# Nanobody variants against a bacterial VOC family protein

The target is a bacterial VOC family protein: MRTFNHVGIVTTESKEGAVYNESLSVWLTDYSKSPNRIEFLKFEKGSCLPELVQTNGHIAYTVPCLEKELEGKKVIFGPAVCDEHLTIAFIEEEGIAIEIMELK

The starting nanobody binder, numbered sequentially along its chain, is: EVQLVESGGGLVKPGGSLRLSCAASGFTVSTSDMFWFRQAPGKEREFVSAIYYTGNINYADSVKGRFTISRDNAKNSLYLQMNSLRAEDTAVYYCVTIKFRGRGGVSYWGQGTLVTVSS

Predicted complex (target, then binder):
């Protein structure tokens, strides 16, 4: 069961409050401070994120169990442990990138 | 200290094969997310393949079916078997590990090994 978390929107414009993520080569805004839960993504060269994410952005959901959610899915990134409380993956569904997040 | 040393690059004819190696030190390959990237002359770096700490594997569409990523935990090493090589595979190939922290992190890159595919 998926619960909506945020929408990633790709932009070429510098956004106020964006923080650079060196490992992903992307400037990210904080969706928790967005009334519509928007994460703006300004990609730099060499990002390891899938090209689908870099061109089309993504929709992100939380799930109780990442391993179960990924069964039978087309996994295009991860799973990657982001910290002791967050593990993420991206899948492709309906031609778009879906981020699956496990929060603990 | 984290170190990554690539080897196995060289000149090969189209249709040929090469096997790249990456010797890792300062961390454990089997519990890390490991990547191959490449950079062709005059082009941006691009993703080639990943093997995540779980053992899940991803490939760029341009290399899928031709390249195989693997690791050898006893030798703490990462490999890229490249088959059916094409001129567009000509690039410097980098071994990379990324230590994610939240939506941030740190990447460590080797010095690269040159692969030239030419008739």
């Amino acid at each position: 069961m998926r619960t909506f978390n945020h929408v990633g929107i790709v932009t070429t414009e510098s956004k106020e409050g964006a923080v650079y993520n060196e490992s992903l080569s992307v400037w990210l805004t904080d969706y928790s401070k967005s009334p519509n839960r928007i994460e703006f993504l300004k990609f730099e060269k060499g990002s390891c994120l899938p090209e689908l994410v870099q061109t089309n952005g993504h929709i992100a959901y939380t799930v109780p169990c990442l391993e179960k959610e990924l069964e039978g899915k087309k996994v295009i990134f991860g799973p990657a442990v982001c910290d002791e409380h967050l593990t993420i993956a991206f899948i492709e569904e309906e031609g778009i990138a879906i981020e699956i997040m496990e929060l603990k | 200290e984290v170190q990554l040393v690539e080897s196995g690059g060289g000149l090969v004819k189209p249709g040929g094969s090469l096997r790249l190696s990456c010797a890792a030190s300062g961390f454990t390959v089997s519990t890390s997310d490991m990547f191959w990237f490449r950079q062709a002359p005059g082009k941006e770096r691009e993703f080639v393949s990943a093997i995540y700490y779980t053992g899940n594997i991803n490939y760029a569409d341009s290399v899928k079916g031709r390249f195989t990523i693997s690791r050898d935990n006893a030798k703490n090493s990462l490999y890229l078997q490249m088959n059916s090589l094409r001129a567009e595979d000509t690039a410097v190939y980098y071994c990379v590990t990324i230590k994610f922290r939240g939506r941030g992190g740190v990447s460590y890159w080797g010095q690269g090994t040159l692969v030239t595919v030419s008739s």

All structures and outcomes here are computed predictions, and none has been tested by experiment.

## Tyr53→Trp and Gly104→Asn

Is the variant with Tyr53→Trp and Gly104→Asn a stronger or weaker binder than the starting design, our baseline?

Prediction: Weaker. The replacements enlarge an aromatic ring in the binder's CDR2 loop and add a polar side chain to CDR3. Neither design is placed reliably on the target, so contacts cannot explain the result.

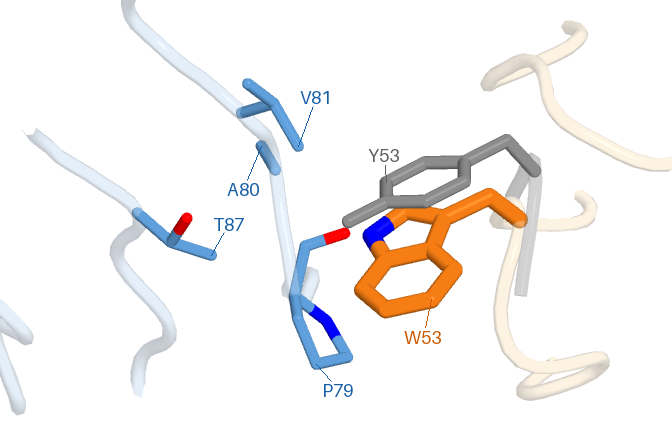
Tyr53→Trp is shown with target Pro79, Ala80 and Val81, the old side chain in gray, the new one in orange and target residues in blue. Throughout, dashed lines are the polar contacts of just the one model drawn; the text goes by what most predictions agree on, which may be fewer bonds.

## Arg103→Gly and Gly105→Pro

Do Arg103→Gly and Gly105→Pro make this a better or a worse binder?

Prediction: A worse binder. CDR3 loses a positive charge and gains a rigid proline. The binding arrangement is uncertain, and the two effects cannot be separated.

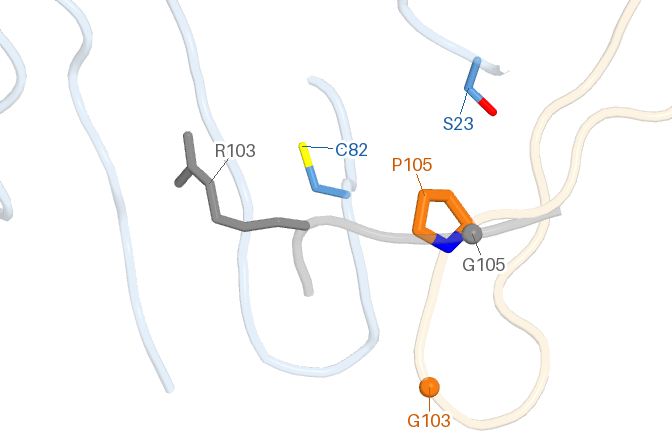
Arg103→Gly and Gly105→Pro appear with target Ser23 and Cys82, the old binder overlaid on the new pose.

## Ile98→Leu

Does the Ile98→Leu variant still hold onto the target as well as the baseline?

Prediction: No, it holds on less well. This CDR3 replacement keeps size and hydrophobicity but moves a branch point. Shape may therefore matter, though no dependable contacts show how.

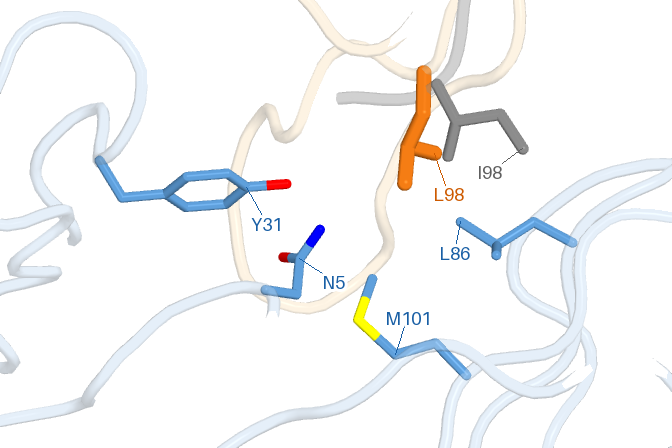
Ile98→Leu appears with target Tyr31, Leu86 and Met101, the old binder overlaid on the new pose.

## Asn58→Arg

Would the Asn58→Arg variant outcompete the baseline for the target?

Prediction: No, plausibly it would lose. A short, neutral amide in CDR2 becomes a long, charged side chain. The modelled complex is too uncertain to supply a reason, and Asn58 stays.

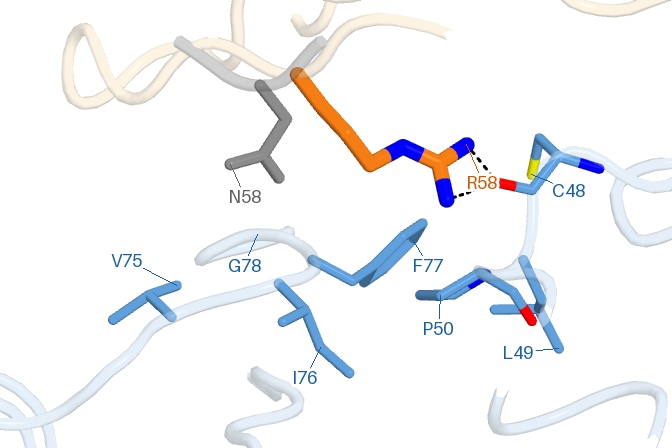
Asn58→Arg is shown with target Cys48, Val75, Ile76 and Phe77.

## Tyr52→Leu

With Tyr52→Leu, is binding to the target tightened or loosened?

Prediction: Loosened, by the look of it. Leucine keeps this CDR2 position hydrophobic but gives up the flat ring. That loss may be the cost, although its partners on the target are unresolved.

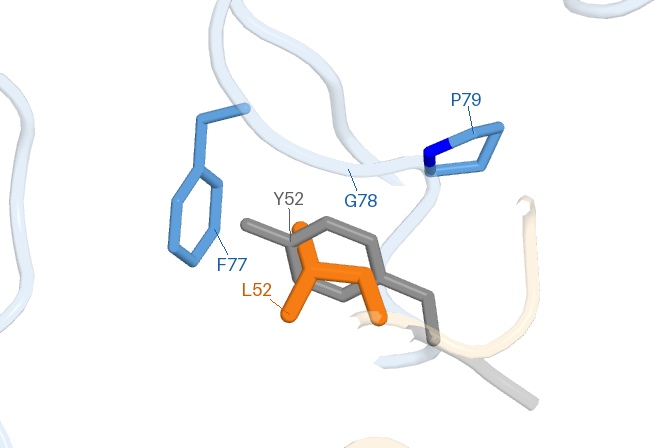
Tyr52→Leu is shown with target Phe77, Gly78 and Pro79.

## Tyr52→Asp

Is the Tyr52→Asp variant a stronger or weaker binder than the baseline?

Prediction: Weaker. The same ring gives way to a small, charged group that is costly to bury. Again there are no trustworthy contacts to read.

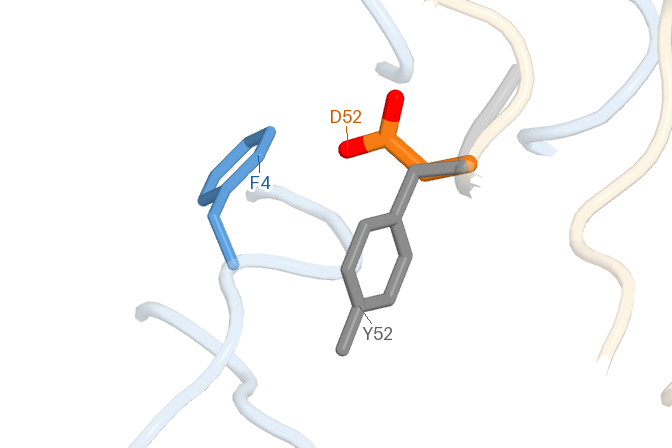
Tyr52→Asp appears with target Phe4, the old binder overlaid on the new pose.

## Tyr53→Phe

Does Tyr53→Phe turn the baseline into a better or a worse binder?

Prediction: A worse binder. Only a hydroxyl is removed from CDR2, which suggests that it contributes something, but no partner for it can be identified.

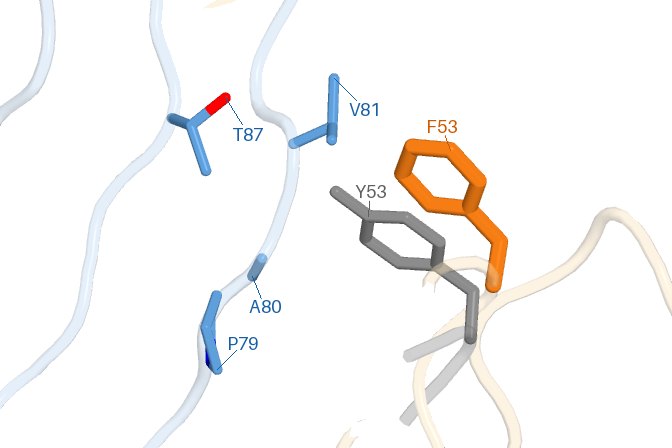
Tyr53→Phe is shown with target Pro79, Ala80, Val81 and Thr87.

## Gly104→Arg

Does the Gly104→Arg variant hold onto the target as well as the baseline?

Prediction: Yes, about as well. CDR3 seems to tolerate a long, charged side chain here, but the binder still finds no definite seat on the target. The replacement is not carried forward.

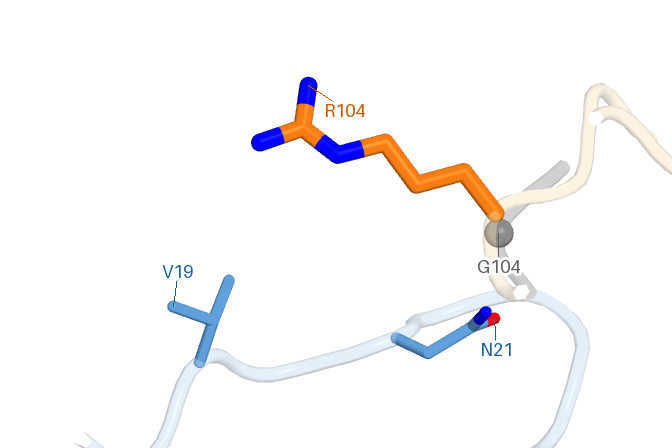
Gly104→Arg is shown with target Val19 and Asn21.

## Gly104→Leu

Would the Gly104→Leu variant outcompete the baseline?

Prediction: No, it would probably lose. Since arginine is tolerated at this position, size alone is an unlikely cause. Hydrophobicity or branching may be responsible, an inference without contacts to support it.

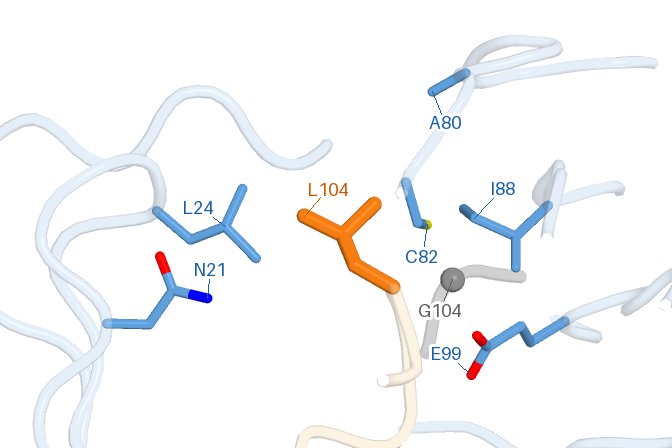
Gly104→Leu appears with target Asn21, Leu24 and Cys82, the old binder overlaid on the new pose.

## Arg103→Lys and Gly104→Ala

With Arg103→Lys and Gly104→Ala, is binding tightened or loosened?

Prediction: Loosened, it seems. Both CDR3 replacements are mild, one keeping the charge and the other adding a methyl group. The placement remains unclear, and neither can be blamed alone.

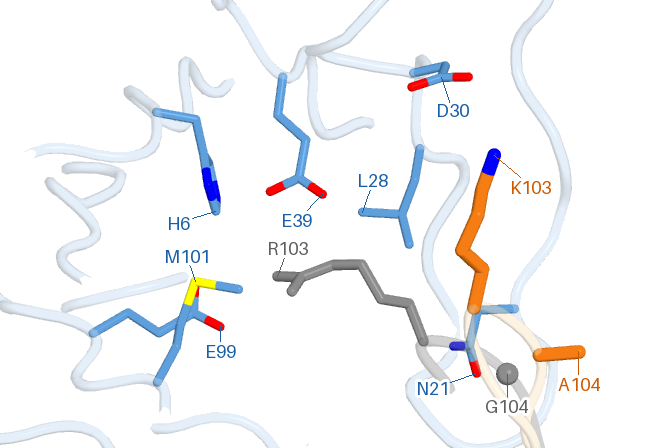
Arg103→Lys and Gly104→Ala are shown with target Asn21, Asp30, Glu39 and Glu99.

## Gly104→Phe

Is the Gly104→Phe variant stronger or weaker than the baseline?

Prediction: Weaker. As with leucine, a hydrophobic side chain appears to suit this CDR3 position poorly, though the uncertain structure cannot say why.

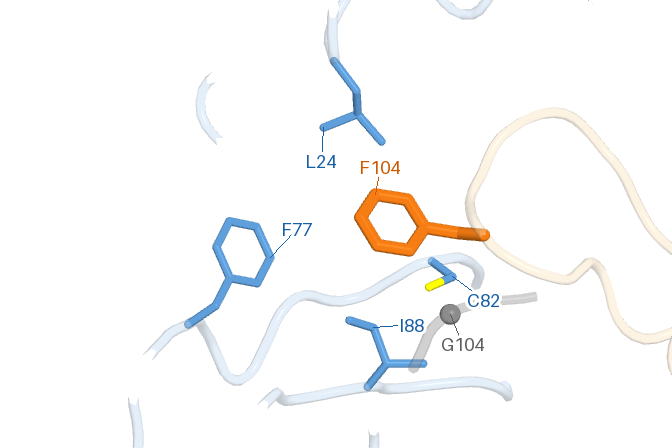
Gly104→Phe appears with target Leu24, Phe77 and Cys82, the old binder overlaid on the new pose.

## Arg101→Asn

Does Arg101→Asn make for a better or a worse binder?

Prediction: A worse binder. CDR3 trades a long, positive side chain for a short amide, with no reliable contacts to account for the drop. The starting design remains the baseline.

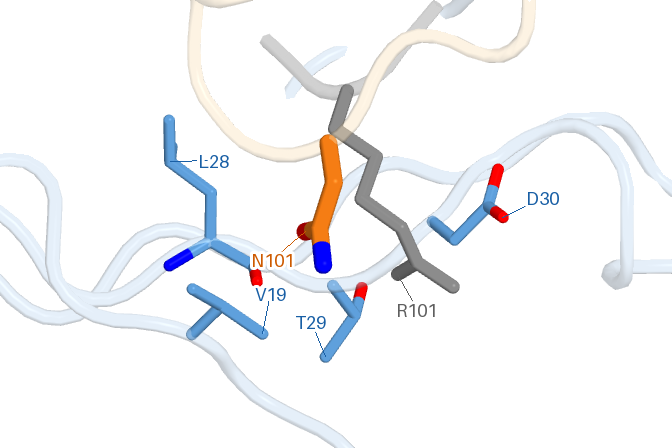
Arg101→Asn appears with target Val19, Leu28 and Asp30, the old binder overlaid on the new pose.

## Tyr52→Trp

Does the Tyr52→Trp variant hold onto the target as well as the baseline?

Prediction: Yes, and even better. The binder, previously without a clear position, now settles with Trp52 of CDR2 against target Phe77, Gly78 and Ala80. The broad indole ring plausibly covers this largely nonpolar patch better than tyrosine, which fits the poorer results with leucine and aspartate. This variant becomes the baseline.

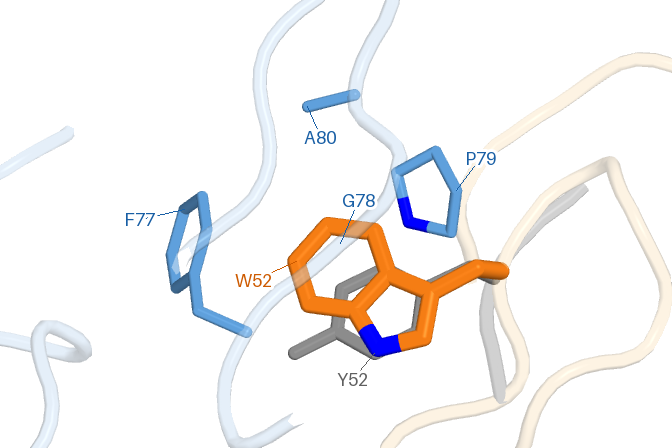
Tyr52→Trp is shown with target Phe77, Gly78, Pro79 and Ala80.

## Asn58→Gln

Would the Asn58→Gln variant outcompete the new baseline?

Prediction: Plausibly not; they look evenly matched. Binder Asn58 hydrogen-bonds to the backbone of target Val75, whereas the longer glutamine bonds to the backbone of target Cys48. Elsewhere, binder Phe100 loses its packing against target Phe77. Trading one bond for another seems to bring no net gain, and Asn58 is kept.

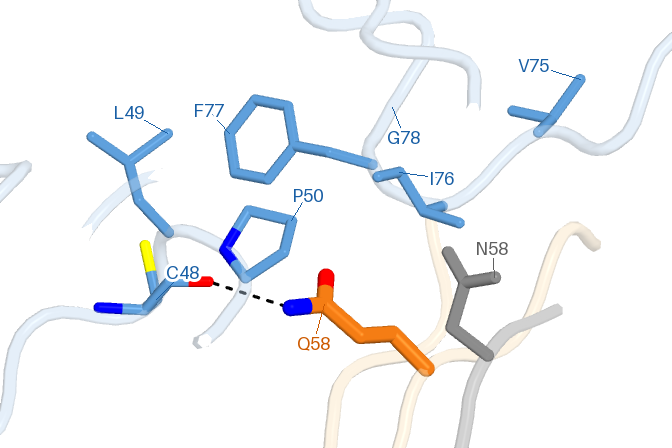
Asn58→Gln is shown with target Cys48, Val75 and Phe77.

## Arg101→Gly

With Arg101→Gly, is binding tightened or loosened?

Prediction: Tightened, by the look of it. Both arginine and glycine only graze target Cys82, so the contacts do not explain the gain. Asparagine also removes the charge yet fares worse, albeit on the starting design, so glycine's freedom to bend CDR3 may be what helps. Gly101 joins the baseline.

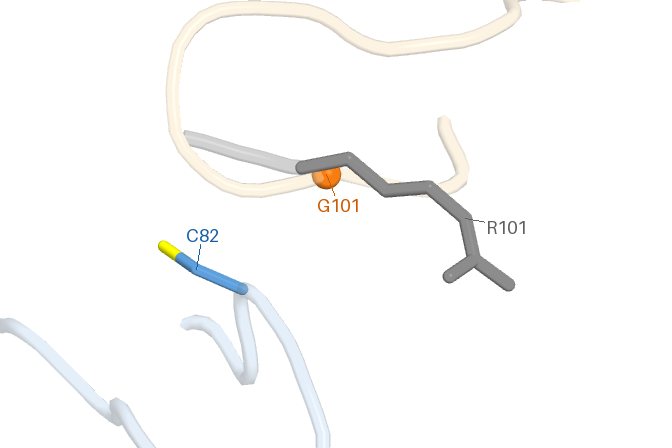
Arg101→Gly is shown with target Cys82.

## Gly102→Asn and Val106→Lys

Is the variant with Gly102→Asn and Val106→Lys a stronger or weaker binder than the baseline?

Prediction: Stronger. Binder Gly102 has a backbone-to-backbone hydrogen bond with target Cys82, while Asn102 merely brushes target Asn21, Cys82, Asp83 and Leu86. Binder Val106 lightly touches target Ser23, and Lys106 makes similarly slight contact with both Glu22 and Ser23.

Elsewhere in CDR3, the backbone of Arg103 loses its hydrogen bond to target Asn21, and the backbone of Gly104 gains hydrogen bonds to target Ser23, including to its backbone. The benefit may come from reseating the loop against this target helix. Neither replacement can be credited alone, and both enter the baseline.

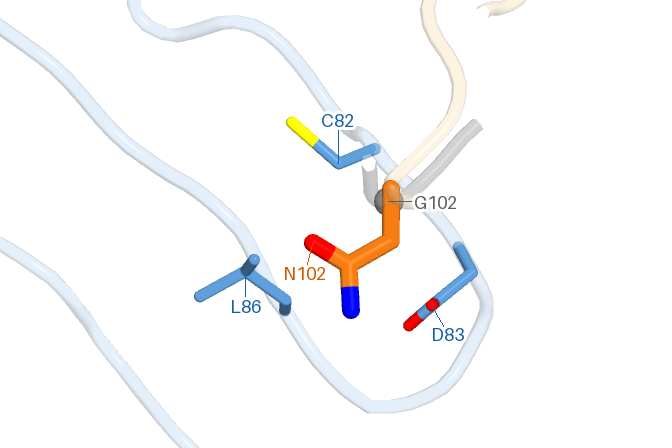
Gly102→Asn is shown with target Cys82, Asp83 and Leu86.

## Trp52→Tyr and Gly104→Pro

Do Trp52→Tyr and Gly104→Pro make this a better or a worse binder?

Prediction: A far worse binder. In the baseline, Trp52 rests on target Phe77 and Gly78, and Gly104 bonds to target Ser23; the variant can no longer be placed with confidence. Tyrosine offers less ring surface, while proline restricts the backbone and has no amide hydrogen to donate. CDR2 and CDR3 may both suffer, in unknown shares, and neither replacement is kept.

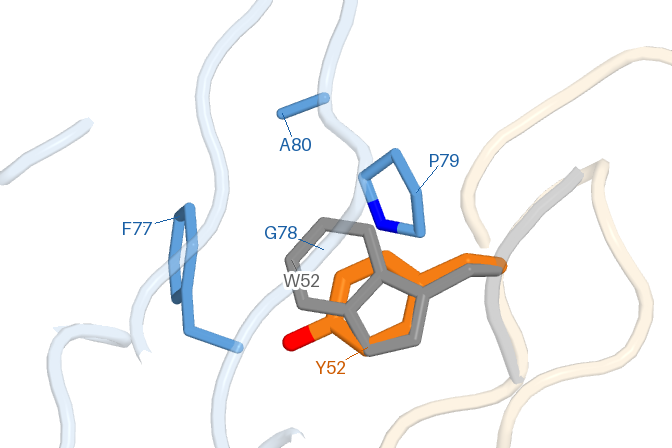
Trp52→Tyr appears with target Phe77, Gly78, Pro79 and Ala80, the variant overlaid on the baseline's pose.

## The design with Tyr52→Trp, Arg101→Gly, Gly102→Asn and Val106→Lys

The best design overall carries these four replacements: EVQLVESGGGLVKPGGSLRLSCAASGFTVSTSDMFWFRQAPGKEREFVSAIWYTGNINYADSVKGRFTISRDNAKNSLYLQMNSLRAEDTAVYYCVTIKFGNRGGKSYWGQGTLVTVSS

It is predicted to bind far better than the starting design, and its interface is modelled with moderate confidence.

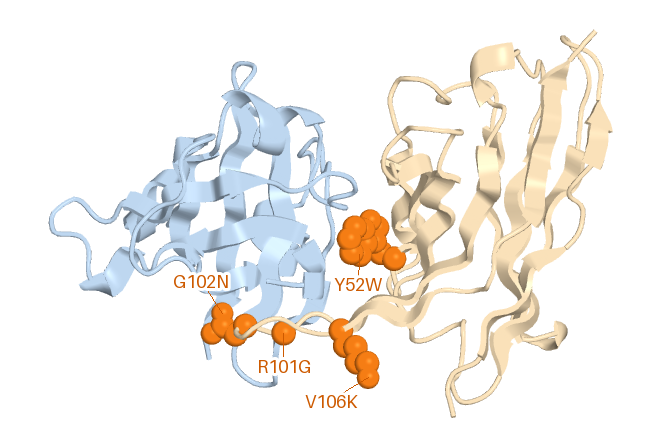
The whole final complex has the target in pale blue and the binder in pale orange, with side chains that differ from the start as orange spheres.

## What this target wants from a binder

The predictions favor aromatic and hydrophobic cover for the target's Val75–Cys82 stretch and its neighbors. Binder Trp52 lies on target Phe77 and Gly78, Tyr53 on Val81 and Thr54 on Pro79. In CDR3, Phe100 meets target Leu24, Cys48, Phe77, Ala80 and Cys82, while Ile98 meets Ser23 and Cys48.

Hydrogen bonds surround this packing. The binder's short amides Asn56 and Asn58 reach the target backbone at Gly78 and Val75, respectively, and binder Gly104 and Ser107 engage target Ser23 and Glu22. Glycine is favored at binder position 101, as is the pair Asn102 and Lys106, perhaps for the loop shape they allow.

The framework also takes part, although no variant tests it: binder Phe37 sits against target Cys48, Glu44 against Lys45, and Arg45 shares a backbone hydrogen bond with Gly46. Binder Asp61 lies near target Glu51, a possible repulsion.

The predictions argue against leucine, aspartate or tyrosine in place of binder Trp52, against arginine at 58 or asparagine at 101, and against bulky hydrophobic side chains at 104. Even Tyr53→Phe and Ile98→Leu fare worse on the starting design, so the favored course is to keep those packing residues, a large aromatic ring at 52 and glycines at 101 and 104.